Designing a minibinder against a Flavobacteriales DNA methyl-repair enzyme

The binder covers a surface made of a short helix and its neighboring loops on methylated-DNA--[protein]-cysteine S-methyltransferase, a DNA repair protein from Flavobacteriales. All structures and binding outcomes here are predicted by computer, and none is measured in a laboratory.

The target sequence, which may be one domain of the protein, is: MEKALYKSPLGWIEICTSTNGVTHIHFIDAPSNPPKKTSPFLDLVVQQLDNYFIQQSKTFSFPLDPSGTDFQLEVWRMLHQIPHGTTLPYLKIAQKFGDIKKVRAIASAIAKNPILIAIPCHRVIGSDRSLVGYSGGLERKRKLLELEGFPKQNSLF

The starting minibinder, 85 residues long, is: SPEEEFRELVEDHEEFHRQIEMILKFERKTFEEHVERAKSPEELEEVIREHIQFHETLEKITKKWLREFKEDAEAIRRGGKRRRR

Structure prediction before any mutation:
């Protein structure tokens, strides 16, 4: 298990890895004494996140190793397929899952996403286009969507 | 001891190789999937650009690790211990 810190435009990000891939990406408070240890895999992940934030890349090509229930893992795999610059309502995710009765359980799984940005839960919004929730905070969700073109499409005159 | 320090450096290099293999294996899979999904010359061009960017990143990473490997080996040779990481 290895960790790296990355100072993004939206705040400090902690990245955790296993031998199989990225296990966590989450926002943290500014560290007082950030560690300097890196690895080739952590360097790749940090560089790809930086490329995403500076809009030089729309995709990630590092393996993910999230832990969760079978249900959570299936939900997160569906989220992983939502393209950059696209959003879907929660109900549409439930329809793709094959059971619209599970929309609340799916929303709960989305909220527990351990790998922010790379598993793009920020691309799931309410049917009324409200943001609803985001574990990194709604302001960060709004900014991620803006970076991906959402308010540019809606806010231009 | 210097021998112990050099053996630890070799172990780090073995881990470097494992991580590079994992990175390459996964990127190859991602690239193949994106090529298969591309529906236009413009989409295929984007897939190729992303692939080039990946290799440019990998080149930076491998150059960094070669430099650090050389520095660690030299530090052990001169002072019997690796540099603190």
């Amino acid at each position: 298990m290895e960790k790296a810190l990355y100072k993004s435009p939206l705040g400090w990000i902690e990245i955790c890895t296993s031998t199989n891939g990225v296990t966590h990406i989450h926002f943290i408070d500014a560290p007082s004494n950030p560690p300097k240890k890196t690895s080739p895999f952590l360097d790749l992940v940090v560089q790809q996140l930086d490329n995403y934030f500076i809009q030089q890349s729309k995709t990630f090509s590092f393996p993910l190793d999230p832990s969760g229930t079978d249900f959570q893992l299936e939900v997160w795999r569906m989220l992983h397929q939502i393209p950059h610059g696209t959003t879907l309502p929660y109900l549409k995710i439930a329809q793709k899952f094959g059971d619209i009765k599970k929309v609340r359980a799916i929303a709960s799984a989305i909220a527990k996403n351990p790998i922010l940005i790379a598993i793009p839960c920020h691309r799931v919004i309410g049917s009324d286009r409200s943001l609803v929730g985001y574990s990194g905070g709604l302001e960060r969700k709004r900014k991620l969507l803006e970076l991906e073109g959402f308010p540019k499409q809606n806010s231009l005159f | 001891s210097p021998e112990e320090e050099f053996r630890e450096l070799v172990e780090d290099h073995e881990e470097f190789h494992r991580q590079i293999e994992m990175i390459l294996k996964f990127e190859r899979k991602t690239f193949e999937e994106h090529v298969e999904r591309a529906k236009s010359p413009e989409e295929l061009e984007e897939v190729i650009r992303e692939h080039i960017q990946f290799h440019e990143t990998l080149e930076k990473i491998t150059k960094k690790w070669l430099r650090e490997f050389k520095e660690d080996a030299e530090a052990i040779r001169r002072g019997g211990k690796r540099r603190r990481r």

The target helix presents P40, F41, D43, L44 and Q47, flanked by a loop at T19 and N20 and another running from Q56 to P63. Two binder helices lie across this surface. Each step changes the parent sequence, meaning the best design so far, and is compared with it. Changes always refer to binder residues.

Is the F26V/Q53Y variant predicted to bind better than the parent sequence, worse, or about the same? Worse. On the binder's first helix, F26 rests against target S61, F62 and P63, and the shorter valine no longer reaches F62. On the second helix, tyrosine 53 lies against target Q56 and S57 but gives up glutamine's hydrogen bond to the Q56 backbone. Either change could be responsible, and neither is kept.

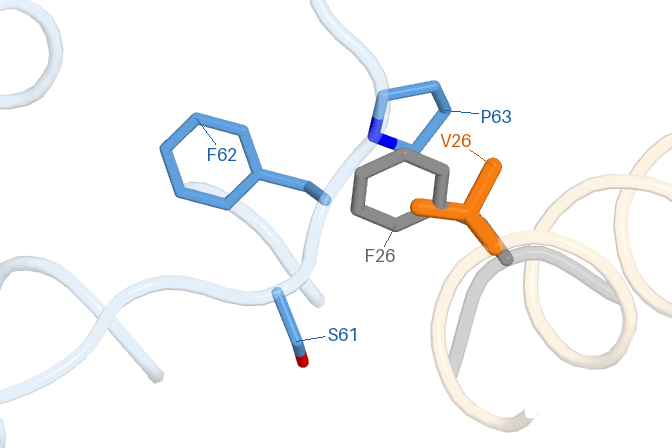
F26V beside target S61, F62 and P63, with the old side chain in gray, the new one in orange and target residues in blue. Throughout, dashed lines are the polar contacts of just the one model drawn; the discussion ignores those that don't recur across predictions.

Compared with the parent sequence, does F26Y/T30V improve predicted binding? Yes, it improves. Tyrosine keeps an aromatic ring against target S61, F62 and P63, and valine, a turn further along the helix, touches target S61 as threonine does. Valine has much the same shape as threonine and is less polar, which may suit a partly covered position, but the unchanged contacts do not explain the gain. Both changes enter the parent sequence.

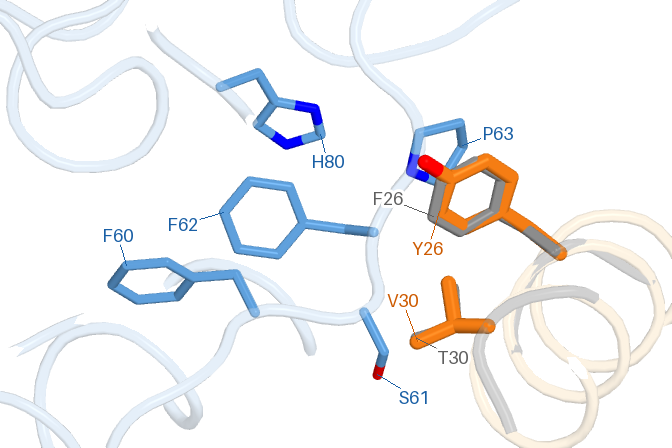
F26Y and T30V with target F60, S61, F62, P63 and H80.

In predicted binding, is M22F/I23W an improvement or a regression? A large regression. In the parent sequence, binder M22 sits against target F41 and P63, and I23 against F41 and L44. The variant cannot be placed reliably on the target, so its contacts are unknown. Two bulky, rigid rings may be more than this hydrophobic patch can accommodate. The parent sequence stays.

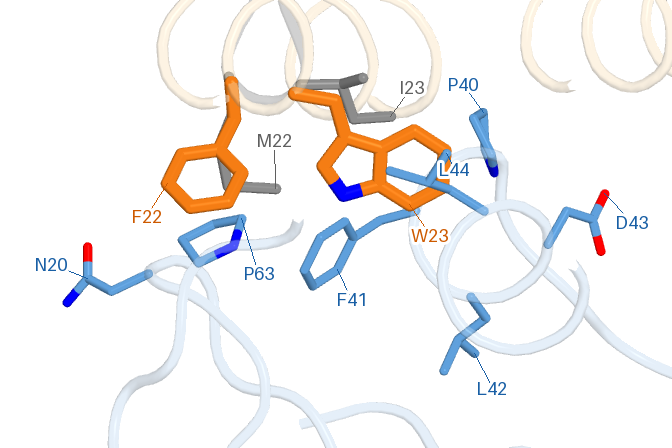
M22F and I23W, laid onto the earlier design's pose, near target N20, P40 to L44 and P63.

True or false: with F16Y/I23V, the binder is predicted to hold the target less well than the parent sequence does? False; it does about as well. Tyrosine 16 still covers target P40, and valine 23 still reaches target F41 and L44. Both preserve the character of the side chain they replace, which probably explains the tolerance. With no gain, the changes are dropped.

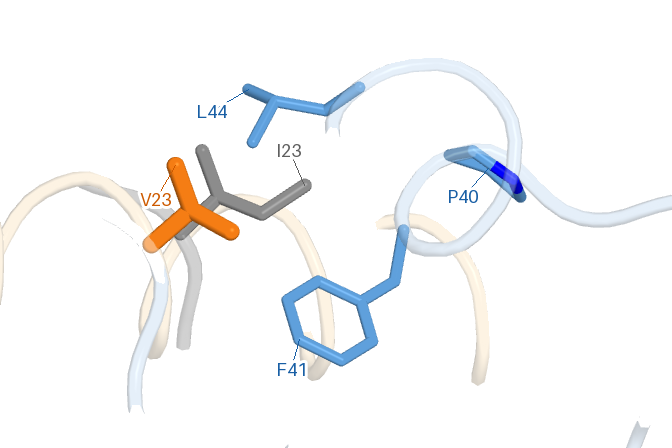
I23V with target P40, F41 and L44.

Is T57Y/I61K expected to bind less well than the parent sequence? Yes, far less well. Tyrosine 57 adds contact with target L44 and a hydrogen bond to the D43 backbone. Lysine 61, however, gives up isoleucine's contact with target P40 and L44 and forms a salt bridge with D43, while binder K64 loses its own bridge to that residue. The likely cost is hydrophobic packing surrendered for a charge pair that merely replaces another. Neither change is kept.

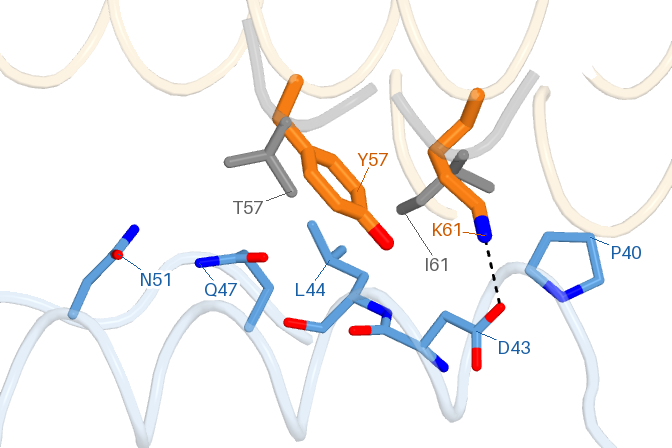
T57Y and I61K with target P40, D43, L44, Q47 and N51.

Which word fits the predicted binding of Q53F/K64E: better, worse or tie? Worse, by a wide margin. Phenylalanine 53 spreads over target N51, Q56 and S57 but cannot hydrogen-bond to the Q56 backbone. Glutamate 64 loses lysine's salt bridge with target D43 and has no lasting contact. Repulsion from that aspartate is a plausible cause, although the ring at 53 may contribute. The parent sequence stands.

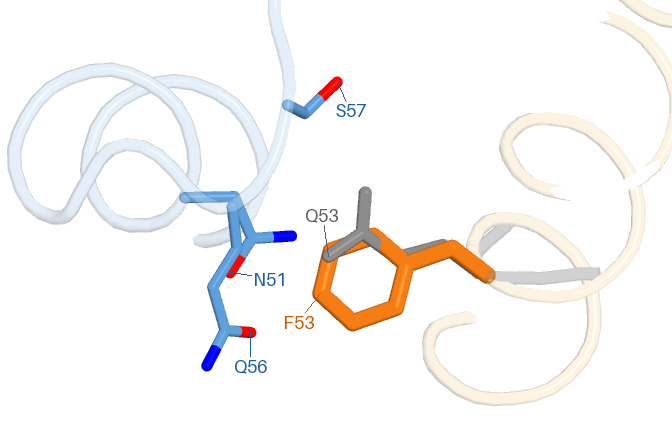
Q53F with target N51, Q56 and S57.

Does F16I/I61T improve on the parent sequence's predicted binding? No, binding declines sharply. Isoleucine 16 still touches target P40, but threonine 61 retains only P40 and lets go of D43 and L44. A smaller, more polar residue probably covers this face of the target helix poorly, though the missing ring at 16 could also matter. Both changes are discarded.

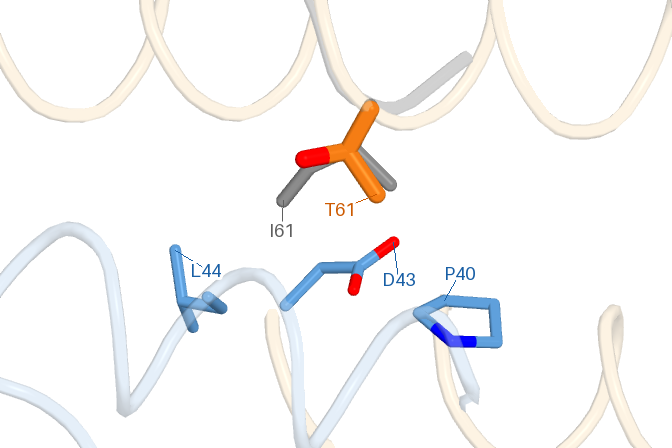
I61T with target P40, D43 and L44.

Is Y26L/R37N a predicted improvement or a regression? A large regression. Leucine 26 meets the same target residues as tyrosine, S61, F62 and P63. Binder R37 only grazes target Q81, and asparagine makes no stable contact. Elsewhere, binder M22 slips off target P63 and binder Q53 loses its backbone hydrogen bond, hinting at a shifted fit, but the contacts hardly account for so large a drop. The changes are not kept.

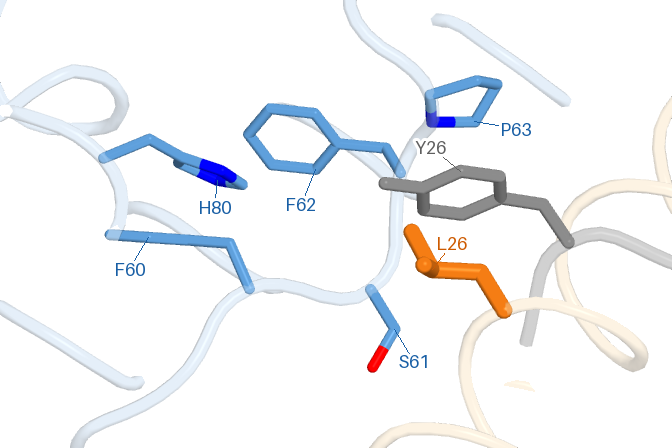
Y26L with target F60, S61, F62, P63 and H80.

Is it true that M22L/I61R is predicted to bind less well than the parent sequence? True, much less well. No dependable bound arrangement emerges for this variant. Arginine puts a long, charged side chain where isoleucine meets target P40, D43 and L44, and branched leucine may fit between target F41 and P63 less easily than flexible methionine. Their effects cannot be separated, and the parent sequence remains.

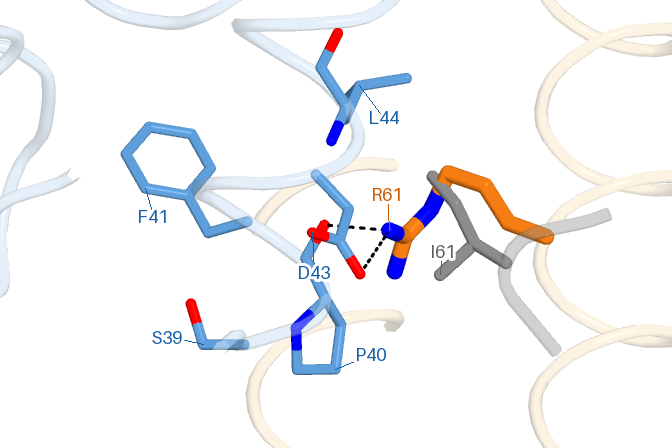
I61R with target S39, P40, F41, D43 and L44.

Does Y26A/E50Q weaken predicted binding? No, it binds about as well. Alanine 26 touches only target P63. Glutamine 50, on the second helix, loses glutamate's hydrogen bonds to target S57 and the K58 backbone and just brushes that loop. Unless the changes offset each other, neither the ring nor those bonds seem essential. The variant does not replace the parent sequence.

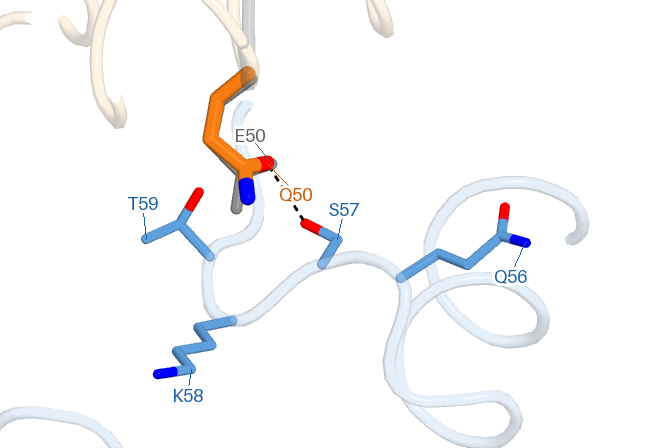
E50Q with target Q56, S57, K58 and T59.

Does R18A/E50F come out better, worse or tied in predicted binding? Tied. Alanine 18 drops arginine's hydrogen bond to the backbone of target T19. Phenylalanine 50 exchanges the bonds to target S57 and K58 for packing along T59, F60 and S61. The new packing may compensate, or these polar bonds may be worth little because water competes for them. Neither change is adopted.

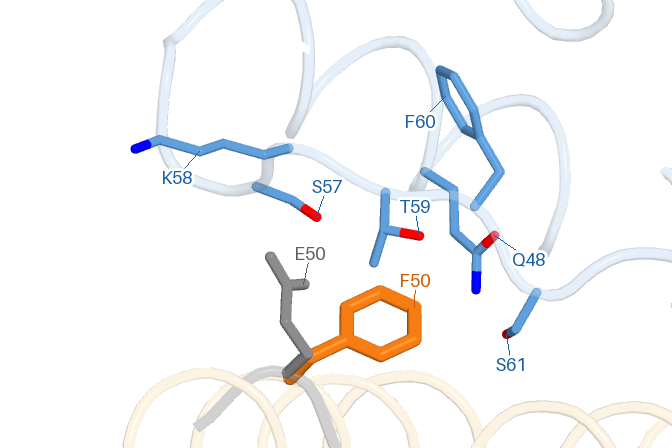
E50F with target Q48 and S57 to S61.

Set against the parent sequence, does I20M/Y26A raise predicted binding? No, the two are on a par. Binder I20 is only at the fringe of target P40, and methionine there makes no lasting contact. Alanine 26 again keeps only target P63. This second tie with alanine suggests that a large side chain at 26 is dispensable. The parent sequence is unchanged.

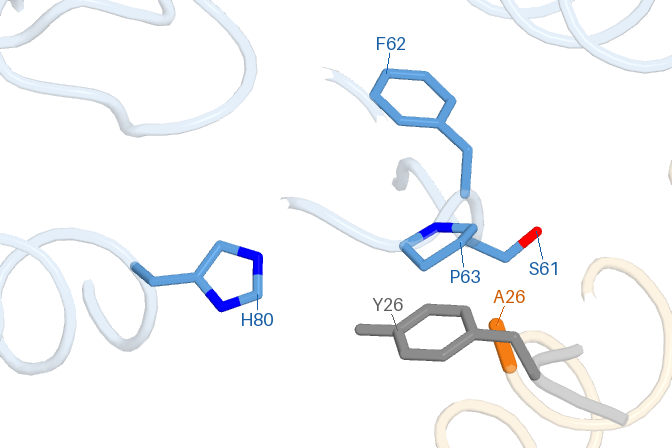
Y26A with target S61, F62, P63 and H80.

For predicted binding, is R18K/Y26K a move forward or back? A long way back. Lysine 18 loses the bond to target T19, and lysine 26 touches only target S61, leaving F62 and P63. Binder F54 also comes away from target L44. Since alanine is tolerated at each position in other variants, lost contacts at 18 and 26 are an unlikely explanation; a charge beside the nonpolar F62 and P63 may be the problem. Both changes are dropped.

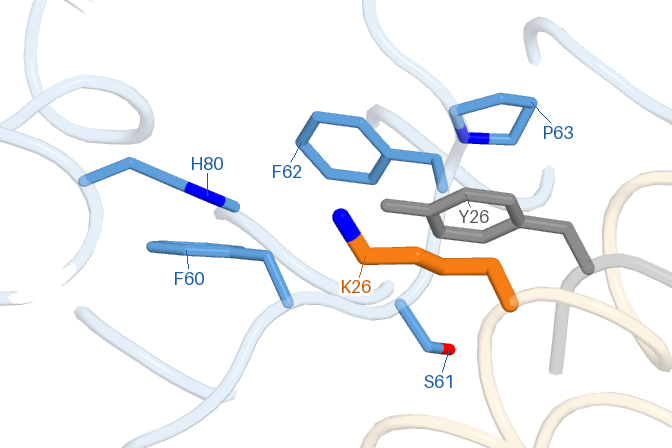
Y26K with target F60, S61, F62, P63 and H80.

True or false: Q19R/M22Q lowers predicted binding relative to the parent sequence? True, and greatly. Binder Q19 hydrogen-bonds to target S39 and the F41 backbone while lying against P40. Arginine still touches F41 but bonds instead to the backbone of target S18 and T19. Glutamine 22 keeps target P63 and bonds to the N20 backbone, but leaves F41. The new bonds apparently fail to make up for the disrupted fit around P40 and F41, and neither change is kept.

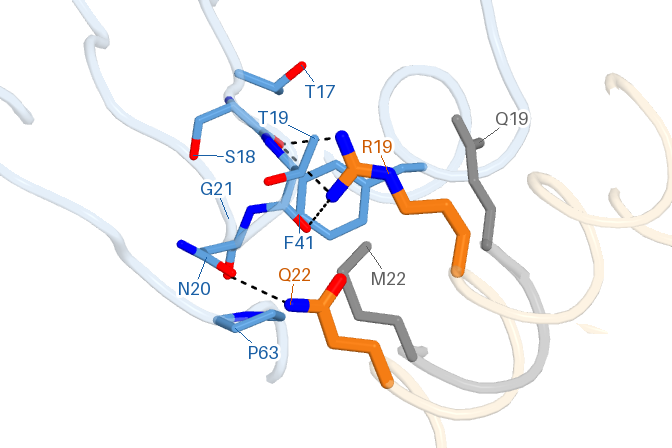
Q19R and M22Q with target T17 to G21, F41 and P63.

Is I23M/Q53M predicted to bind less well than the parent sequence? No, it binds better. Methionine 23 keeps target F41 and L44 and also reaches P40. Methionine 53 trades the backbone hydrogen bond for packing against target N51 as well as Q56. Binder Q19 and T57 also gain contact with target F41 and L44, respectively. Flexible nonpolar side chains probably mold well to these surfaces, though neither change can be credited alone. Both join the parent sequence.

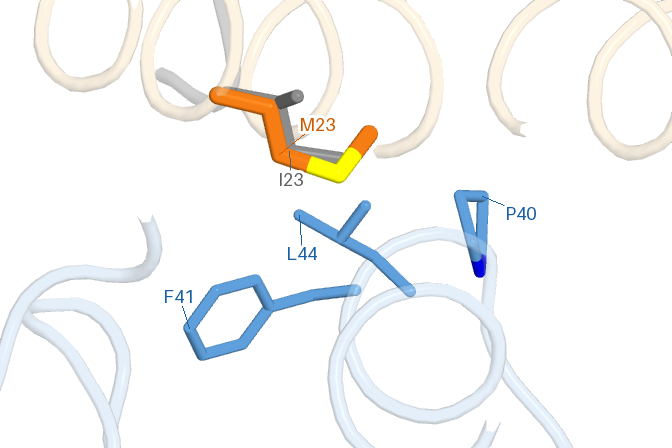
I23M with target P40, F41 and L44.

Where does M22D/E27L fall in predicted binding: better, worse or level? Far worse. Aspartate 22 loses methionine's hold on target N20, F41 and P63, and leucine 27 only skims target S61, which glutamate lies against. Binder R18 and Q19 lose contacts nearby too. A short, charged side chain facing a hydrophobic patch is the likelier cause. The parent sequence stays.

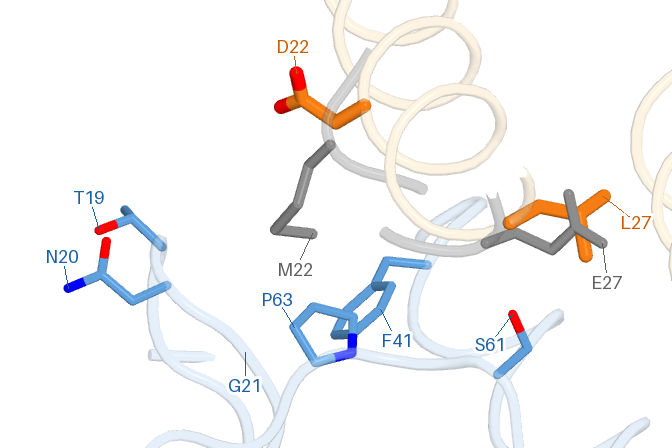
M22D and E27L with target T19, N20, G21, F41, S61 and P63.

Does H34K/T57I give better predicted binding than the parent sequence? No, it is about equal. Lysine 34 makes only glancing contact with target T59, where histidine rests. Isoleucine 57 meets target L44 and Q47 just as threonine does, so its extra nonpolar bulk finds no new partner. The changes are not carried forward.

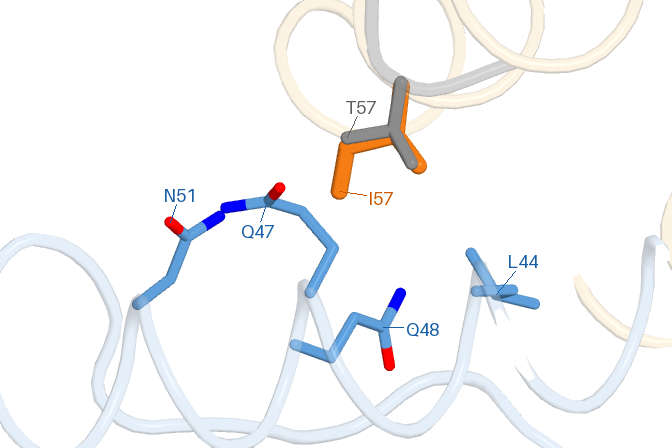
T57I with target L44, Q47, Q48 and N51.

The best design overall carries I23M/F26Y/T30V/Q53M. It is predicted to bind far better than the starting design, with a confidently modelled interface.

Its sequence is: SPEEEFRELVEDHEEFHRQIEMMLKYERKVFEEHVERAKSPEELEEVIREHIMFHETLEKITKKWLREFKEDAEAIRRGGKRRRR

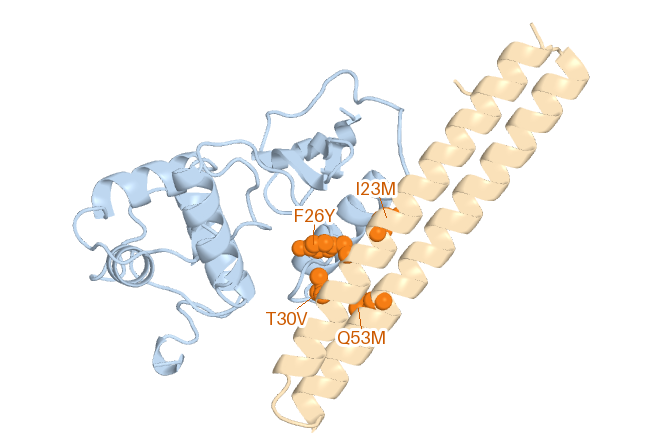
The final complex, with the target in pale blue, the binder in pale orange and the side chains that differ from the start as orange spheres.

What does this target want from a binder? The predictions favor close nonpolar cover of target P40, F41, L44 and P63, supplied by binder M22, M23 and I61 with support from F16 and F54. Every variant that replaces M22 or I61 fares far worse, although each carries a second change. They also favor keeping binder Q19 bonded to the target F41 backbone and a positive charge at binder 64 opposite target D43.

Toward the target's Q56 to P63 loop, the favored binder residues are tyrosine at 26, valine at 30 and methionine at 53. Alanine also serves at 26, whereas variants with valine, leucine or lysine there lose ground, so size alone is no guide. Binder positions 18, 34 and 50 appear more forgiving, and 57 accepts threonine or isoleucine. The predictions argue against polar or charged residues at 22 and 61, bulky rings at 22 and 23 together, aromatic residues at 53, lysine at 26, and a negative charge facing target D43.